A binder for this site on AmmeMemoRadiSam system protein B, from saccharomyceta, faces a mixed chemical problem. The surface is mostly loops, where histidines and aromatic rings lie among charged side chains and exposed backbone, so covering the rings risks burying polar groups without partners.

Target sequence: MSTKQMERSATHAGSWYLRDKTSLDHQLTDFLGNVPAASFEHGPLPVPDARIIIAPHAGYSYSGPTAAWAYKSWDVSKIERVFLLGPSHHVYLSNCAVSQCTEYQTPLGNIPIDTKTIDELSKTGKFQKMSKAVDEDEHSLEMHLPYIYKILSESEGGMRPLVPVMVGALSTRSEREFGELLSPYLADPKNGFVISTDFCHWGTRFGYTNYVDDADCDNVRSLNSSSYFSSSSHGRTVLNPEVPIYKSIEIMDYKGMDISNGGSHAEWTEYLARTKNTICGRHPLGVLIAGIEYLRNKGVELALDQRRPVPGTGPAEVVAKENLTGEEALKYRFGKIYWVQYKQSSHCKNLSDSSVSYASGFAKA

Starting design, a three-helix minibinder of 70 residues: SQEIIDILLEIIDLLEELYKLVKAEGDPSDEKILEEIEEALEAVQNIRMEQLFKHFRKVDGEGSFEAKLR

Structure prediction before any mutation:
């Protein structure tokens, strides 16, 4: 074996989440238990076929309760491998990076890396390999490991191997390329996916104070900026008195969720360009949206092909995709994202405040 | 730094104004230029986000509470 054993340490244990195994397990059990199973809108928990989830990666005291909604929804009954996609917070990447580690440590137990799948991805020539130091420095992937370990180790299949992917600062074109490249794995029900992202980082300390007061986000404006080229923004701070800042943040984040739900990668990138929302996992989520869109388009093409008569059978009761209404086309909704929880770390009311938003969702595939 | 983040925001504003001016001319031959401006906007926004998160990391040792928000 040319691959050496290499363990990634739980470098954020004891600060971002609890180091003690029993305490950490108890905390996650509490978070998961607080998800209201009896009144859950989308059916039983876990949600059948919801093998794709989206969840935040802040410290557990902030985002742990929100993340539990994604993990409680997560149907792991058929998966044999987990892809974990998260942004790079600390190093620049123009593409995606895979791990060189063979195992990821958590206080709950160690997670084996699927080195065969890592090799397959590396052979495409599209991925770089991150150093152990870069791997250990990035919290966006690590923050999911205790949850992943707990859900899988407690399931009938036990812990499954992980494919960690650090998603760099991709262009729109690169998001589509990686979405298409990953689409065979997305289409295979043996693969689970965890997409790591927080939502809006708002405040002067984040360099982002954009404000909207309409649901379509048509009138995006900065509260703390005086642009040389904006003749109407000098010396003004304009708040709609019925839309405090934290509601504006909510409006902006909900628009992003709605657009991601619609499955158009072009609309996702246009939304980001218009709002400049500080979504740390915008590229991991963009890759997911692009991969889902690619598969939907392939599915439509295949359905149209299958409408041709089979020799030896009369006019078949072939369902023609082109004859489907908008409502009927939704029945072929591979990978539609359902957002099930949203929270802000605090409610911003003035320019000196700051917050980070968290959202959790799942997608059936 | 915060100064670099602010400068990058000004560059984004300049590129957006350039895009609007070229778009207003309505010349079909300008499609390549509009695409290049869009790519530049994407790149500058990515750099701005990278600088923002690196800036926050440099403060992390002093304010671990704030780092854990994200």
């Amino acid at each position: 074996m040319s691959t050496k054993q290499m363990e990634r340490s739980a470098t954020h244990a004891g600060s971002w989440y609890l180091r003690d195994k029993t305490s950490l397990d108890h905390q996650l059990t509490d978070f998961l238990g607080n998800v209201p199973a009896a009144s859950f809108e989308h059916g039983p928990l876990p949600v059948p076929d919801a093998r794709i989830i989206i969840a935040p990666h802040a410290g557990y005291s902030y985002s742990g309760p929100t993340a539990a909604w994604a993990y409680k929804s997560w149907d792991v009954s058929k998966i044999e491998r987990v892809f974990l996609l998260g942004p790079s917070h600390h190093v620049y990447l123009s593409n995606c990076a895979v791990s060189q580690c063979t195992e990821y440590q958590t206080p709950l137990g160690n997670i084996p890396i699927d080195t065969k799948t890592i090799d397959e991805l590396s052979k495409t020539g599209k991925f770089q390999k991150m150093s152990k130091a870069v791997d250990e420095d990035e919290h966006s992937l690590e923050m999911h490991l205790p949850y992943i370990y707990k859900i899988l180790s407690e399931s009938e299949g036990g812990m499954r191997p992980l494919v960690p992917v650090m998603v760099g600062a991709l262009s729109t074109r690169s998001e589509r390329e990686f979405g298409e490249l990953l689409s065979p794995y997305l289409a295979d029900p043996k693969n689970g996916f965890v997409i790591s992202t927080d939502f809006c980082h708002w405040g002067t300390r984040f360099g982002y104070t954009n404000y909207v007061d309409d649901a379509d986000c048509d009138n995006v404006r900065s509260l703390n900026s005086s642009s040389y080229f904006s003749s109407s923004s000098h010396g003004r701070t304009v708040l709609n008195p019925e839309v405090p800042i934290y509601k504006s943040i909510e409006i902006m984040d909900y628009k992003g969720m709605d657009i991601s739900n619609g499955g158009s990668h072009a609309e996702w990138t246009e939304y980001l360009a218009r709002t400049k929302n500080t979504i740390c996992g915008r590229h991991p989520l963009g890759v997911l949206i692009a991969g889902i869109e690619y598969l939907r388009n392939k599915g439509v093409e295949l359905a149209l092909d299958q409408r041709r008569p089979v020799p030896g059978t009369g006019p078949a009761e072939v369902v023609a995709k082109e004859n489907l209404t908008g409502e009927e086309a939704l029945k072929y909704r591979f990978g539609k994202i359902y957002w099930v929880q949203y929270k802000q770390s605090s409610h911003c009311k003035n320019l000196s405040d700051s917050s980070v938003s968290y959202a959790s969702g799942f997608a059936k595939a | 730094s915060q100064e670099i983040i602010d400068i990058l925001l000004e560059i984004i504003d300049l590129l957006e104004e350039l895009y609007k001016l070229v778009k207003a001319e309505g010349d079909p031959s300008d499609e390549k230029i509009l695409e290049e401006i869009e790519e530049a906007l994407e790149a500058v926004q990515n750099i701005r986000m990278e600088q923002l998160f690196k800036h926050f990391r440099k403060v992390d040792g002093e304010g671990s509470f704030e780092a854990k928000l994200r």

All structures and effects on binding described here came from computation, not experiment. Each round altered the working design, meaning the best variant up to that point, and was compared with it.

## Round 1: Lys54Thr and Arg70Trp

Lys54 in helix 2 grazed target His89 and His90. The terminal Arg70 lay against target His201, its backbone hydrogen-bonded to His57 and His139. The pair left predicted binding unchanged and was dropped. Trp70 reached target His89 but lost the His57 bond, while binder Phe53 left target His201, so gains and losses may have cancelled.

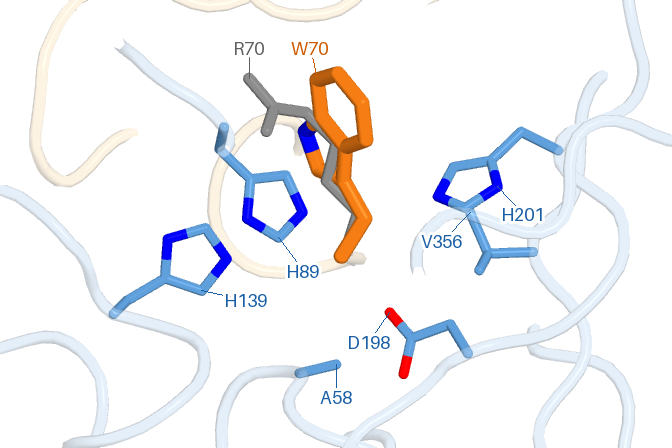
Arg70Trp near target His89, His139 and His201, with the old side chain gray, the new one orange and target residues blue. In every panel, a dashed line is a polar contact in that particular model; the text follows the consensus of the predictions, so the two can differ.

## Round 2: Glu16Gln and Leu52Tyr

Glu16 in helix 1 formed a salt bridge with target Lys276, and Leu52 in helix 2 rested on target Phe206. These substitutions were expected to weaken binding and were discarded. The complex could not be modelled reliably, so crowding by tyrosine and loss of the charge pair remained guesses.

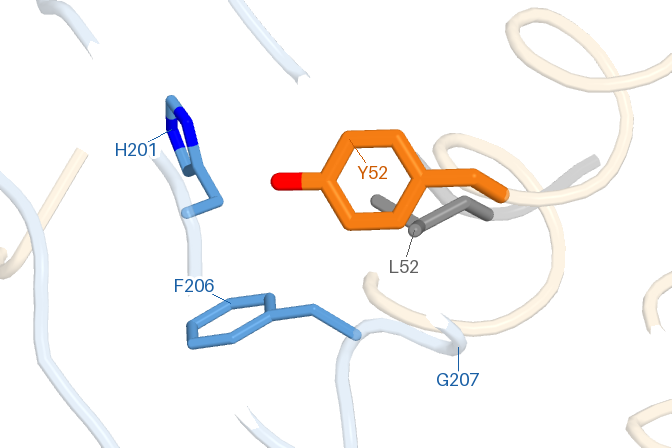
Leu52Tyr near target His201, Phe206 and Gly207.

## Round 3: Phe65Glu

Phe65 in helix 3 leaned against target Tyr62. Predicted binding after the substitution was better than that of the working design, and Glu65 was kept. It hydrogen-bonded to Tyr62, while binder Arg70 gained contact with target Val356 and binder Glu66 lost its salt bridge to target Arg205. A polar side chain probably suited this spot better than a ring.

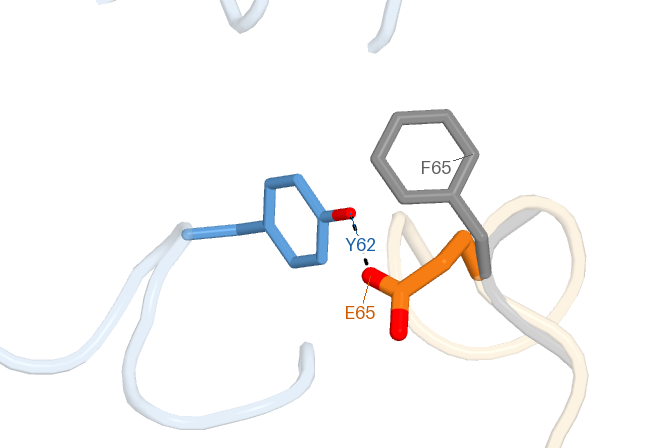
Phe65Glu beside target Tyr62.

## Round 4: Gly63Gln and Arg70Ala

Gly63, in the loop before helix 3, skimmed target Trp16, and Arg70 contacted target His139, His201 and Val356. The prediction was for unchanged binding, so neither substitution stayed. Gln63 hydrogen-bonded to target Ser15, but binder Arg57 lost its salt bridge to target Asp137. Ala70 retained all three contacts, suggesting that arginine's long side chain added little.

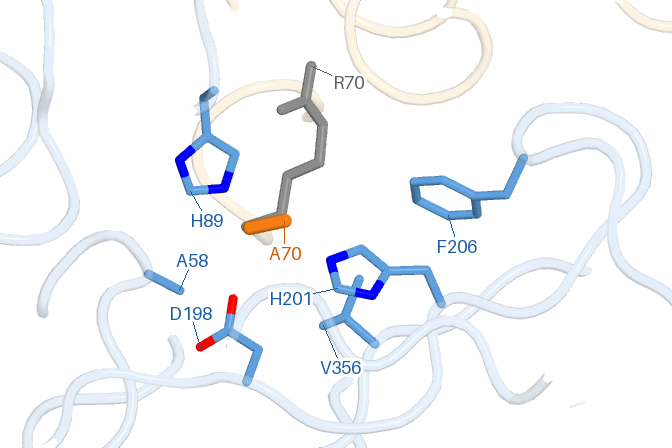
Arg70Ala near target His201, Phe206 and Val356.

## Round 5: Glu65Asp

Glu65 held a hydrogen bond to target Tyr62. Shortening it was expected to leave binding as it was, and glutamate remained. Asp65 hardly reached the tyrosine, so the benefit in round 3 may have come from acidity or removal of the ring more than from that bond.

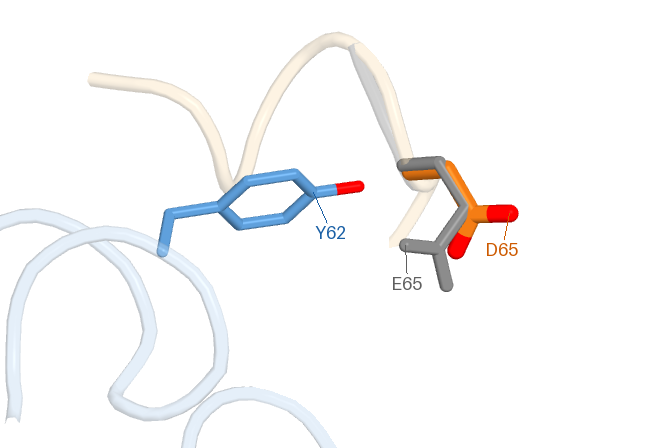
Glu65Asp beside target Tyr62.

## Round 6: Asn46Tyr

Asn46 in helix 2 touched target Ala169 and hydrogen-bonded to Arg282, His283 and the Leu170 backbone. Modelled binding with tyrosine was on par with the working design, which kept asparagine. The binder shifted, and Tyr46 settled against target Val91 and Tyr92, bonding to the His90 and Val91 backbones. One set of contacts apparently replaced another of similar worth.

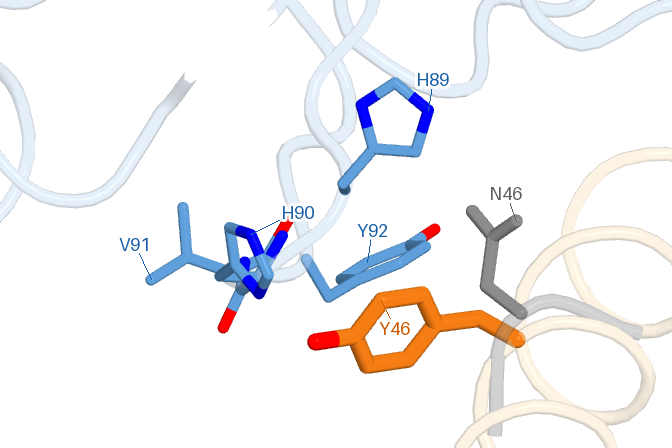
Asn46Tyr near target His90, Val91 and Tyr92, with the old binder laid onto the new pose.

## Round 7: Leu14Gln and Glu65Phe

Leu14 in helix 1 sat against target Phe229, and Glu65 bonded to target Tyr62. Binding was computed to weaken, and the pair was set aside. Both new residues made only glancing contact with those rings. Undoing round 3 probably hurt, and the lost leucine packing may have added to the cost.

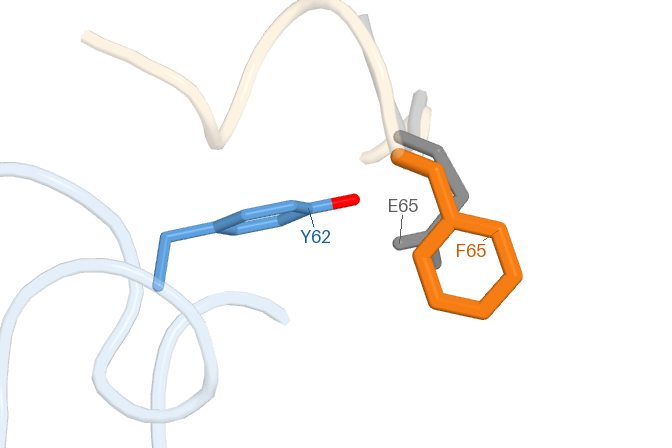
Glu65Phe beside target Tyr62.

## Round 8: Leu52Ala and Lys68Gln

Leu52 covered target Phe206, while Lys68 in helix 3 engaged target Ser15, Trp16, Gly59 and Tyr62. The substitutions were expected to make no difference to binding and were not retained. Ala52 largely withdrew from Phe206, and Gln68 lost only Ser15. A restored salt bridge from binder Glu66 to target Arg205 may have compensated.

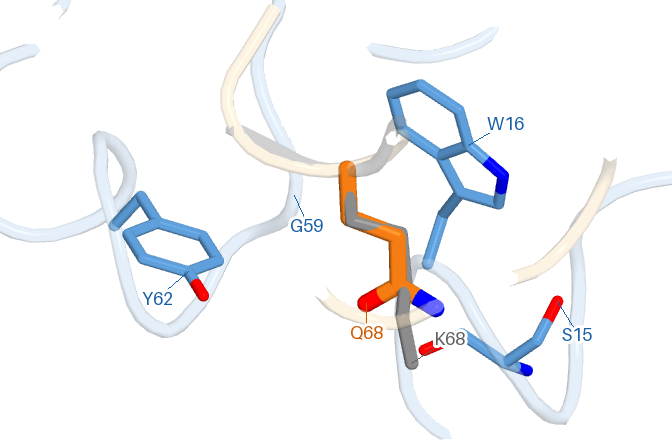
Lys68Gln among target Ser15, Trp16, Gly59 and Tyr62.

## Round 9: Glu42Gln and Glu62Asp

Glu42 in helix 2 pressed against target Thr172 and hydrogen-bonded to its side chain and backbone. Loop residue Glu62 lay near the like charge of target Asp137. Predicted binding afterwards was worse than that of the working design, which stood. Gln42 kept the bonds but lost the packing, and Asp62 gained a backbone bond to target Trp16 without escaping the repulsion. These small changes did not clearly explain the decline.

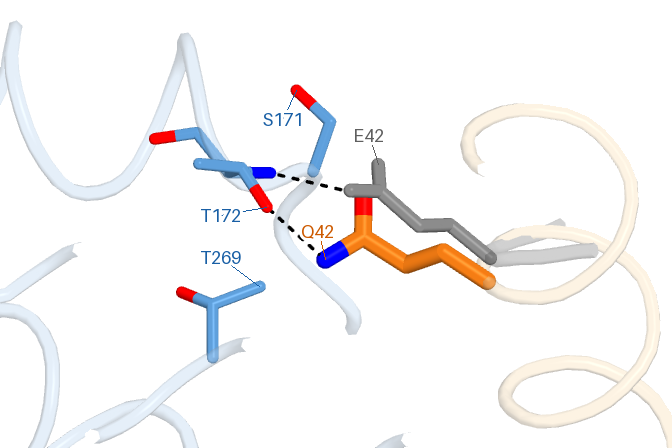
Glu42Gln near target Ser171, Thr172 and Thr269.

## Round 10: Glu50Phe and Arg57Leu

In helix 2, Glu50 touched target Tyr92 and bonded to its backbone, while Arg57 bonded to target His90 and paired with Asp137. The prediction was for improved binding, and both substitutions were carried forward. Phe50 spread over target His90, Val91 and Tyr92, and Leu57 met His89, His90 and His139. Nonpolar cover of this ring-rich patch plausibly outweighed the lost polar bonds, though neither substitution was tested alone.

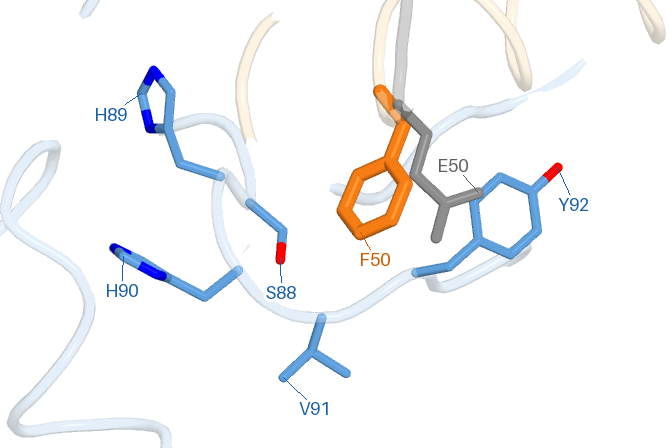
Glu50Phe along the target loop from Ser88 to Tyr92.

## Round 11: Asn46Arg and Met49Gln

Asn46 bonded to target Leu170, Arg282 and His283, and Met49, one turn along, nestled against target Thr278 and Arg282. The pair was expected to weaken binding and was rejected. Arg46 touched target Leu170, Ser171 and His283 without hydrogen bonds, while Gln49 exchanged packing for bonds to Lys276, Asn277 and Arg282. Unlike tyrosine earlier, arginine formed no replacement bonds, which may have mattered, as may the loss of methionine's nonpolar surface.

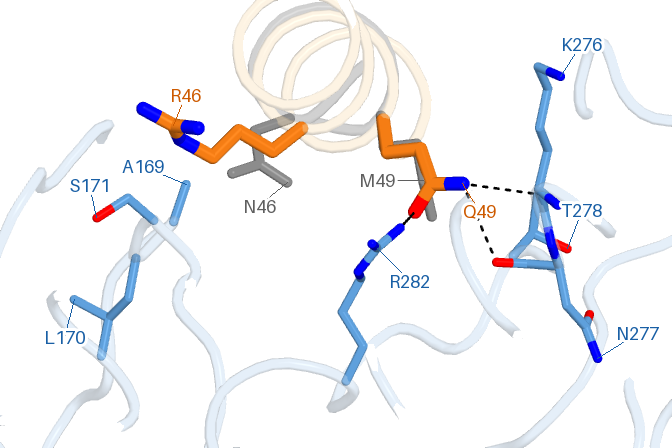
Asn46Arg and Met49Gln near target Leu170, Ser171, Thr278 and Arg282.

## Round 12: Leu9Lys and Arg70Ile

Leu9 in helix 1 had no lasting partner on the target, and Arg70 contacted target His139, His201, Phe206 and Val356. Computed binding surpassed that of the working design, and both substitutions were adopted. Ile70 gave up Val356 but added a backbone bond to target His57, and Lys9 stayed unengaged. Since tryptophan and alanine had brought no gain in their pairs, isoleucine's shape may have helped, although a contribution from Lys9 could not be excluded.

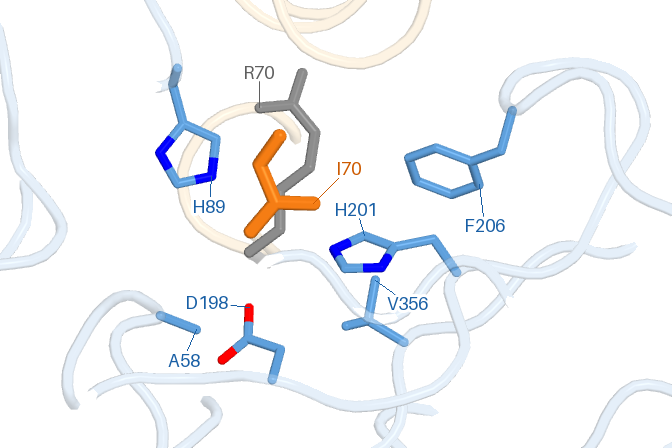
Arg70Ile near target His201, Phe206 and Val356.

## Round 13: Glu42Gly and Leu69Arg

Glu42 engaged target Ser171 and Thr172. Leu69 in helix 3 lay on target Tyr62, its backbone bonded to Tyr358. Binding was predicted to be unchanged, and the pair was dropped. Gly42 lost its contacts, while Arg69 kept leucine's and added bonds to target Ser354, close to the like charge of Arg205. These effects may have offset one another.

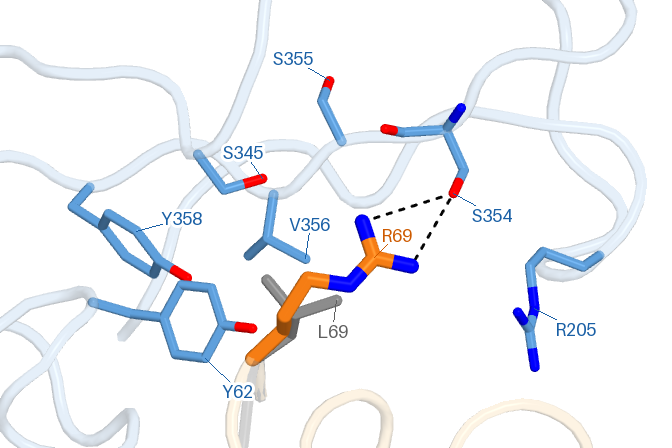
Leu69Arg near target Tyr62, Arg205, Ser354 and Tyr358.

## Round 14: Glu66Leu

Glu66 in helix 3 formed a salt bridge with target Arg205. Leucine was expected to leave binding as it was and was not kept. It only brushed the arginine, suggesting that the bridge was worth little, as is common when water competes for both charges.

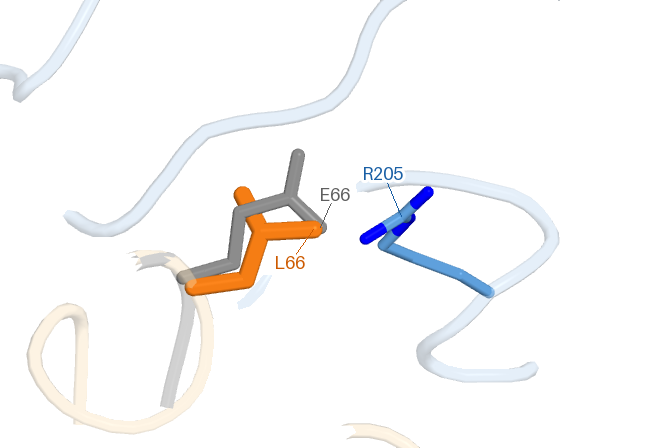
Glu66Leu beside target Arg205.

## Round 15: Arg48His and Lys58Asn

In helix 2, Arg48 bonded to the backbone of target Gly207, and Lys58 grazed target His90. Modelled binding afterwards matched that of the working design, which was retained. Neither new residue held a stable contact. The old ones were perhaps dispensable, or balanced by gains such as a bond from binder Asn46 to the target Ala169 backbone.

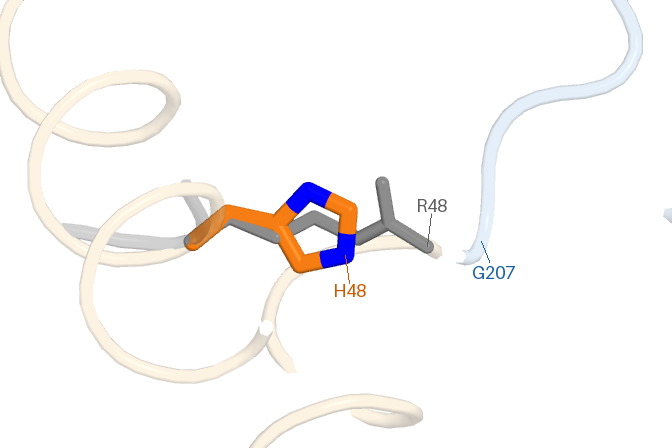
Arg48His beside target Gly207.

## Round 16: Glu66Asp

Glu66 was still paired with target Arg205. The shorter acid left predicted binding unchanged and was passed over. Asp66 preserved the bridge, and binder Asp60 formed another to the same arginine, again implying little reward for charge pairing there.

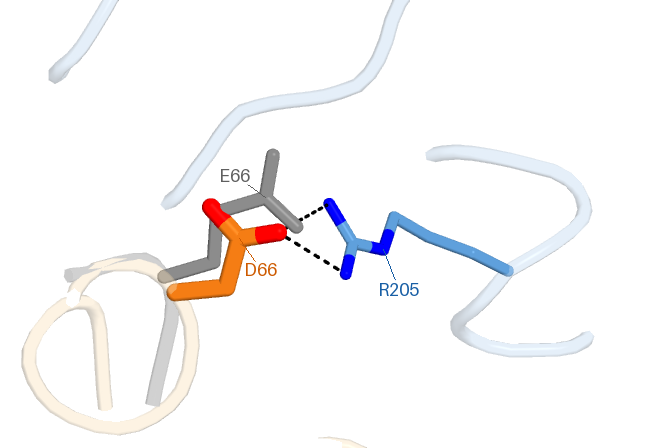
Glu66Asp beside target Arg205.

## Round 17: Leu52Val and Asp60Val

Leu52 rested on target Phe206, and Asp60, further along helix 2, lightly touched target Arg205. The substitutions were expected to improve binding, and both were kept. Each valine made much the same contact as its predecessor, so the contacts neither explained the gain nor showed which was responsible.

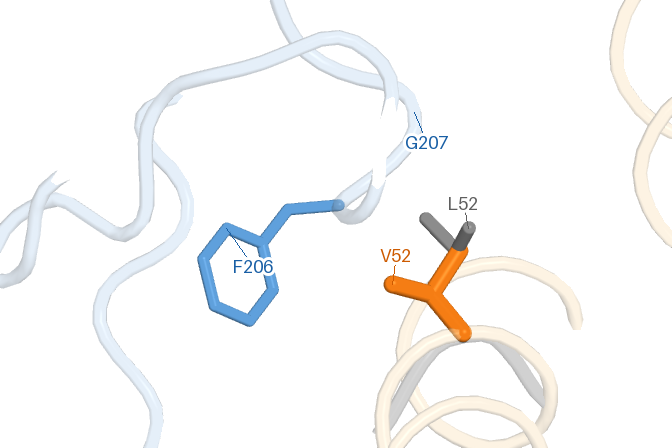
Leu52Val near target Phe206 and Gly207.

## The resulting design

The best design overall carried Leu9Lys, Glu50Phe, Leu52Val, Arg57Leu, Asp60Val, Phe65Glu and Arg70Ile. Its predicted binding was far better than the starting design's, and its interface was modelled with confidence.

Final sequence: SQEIIDILKEIIDLLEELYKLVKAEGDPSDEKILEEIEEALEAVQNIRMFQVFKHFLKVVGEGSEEAKLI

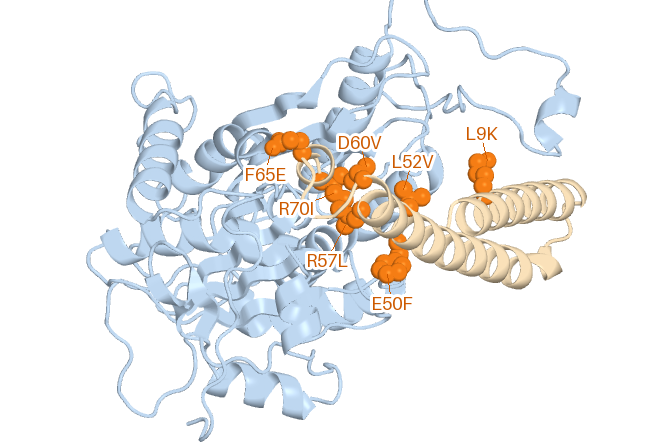
The final complex, with the target pale blue, the binder pale orange and side chains that differ from the start as orange spheres.

## What the target wants

The predictions favored a largely nonpolar face on helix 2: Phe50 over target His90, Val91 and Tyr92, accompanied by Leu57, with Met49 against target Thr278 and a modest aliphatic residue at 52 on target Phe206. Binder Phe53 and Phe56 extended this face but were never varied. Beside it, position 46 fared best with side chains that found hydrogen bonds.

Toward the binder's C-terminus, the models preferred an acid to phenylalanine at 65, and isoleucine at 70 in the company of Lys9. Residues 68 to 70 made backbone bonds that largely survived substitution, while salt bridges to target Arg205 appeared optional.

The combinations to avoid, by prediction, were Gln16 with Tyr52, Gln14 with Phe65, Gln42 with Asp62, and Arg46 with Gln49. Extra hydrogen bonds alone were a poor guide to better computed binding.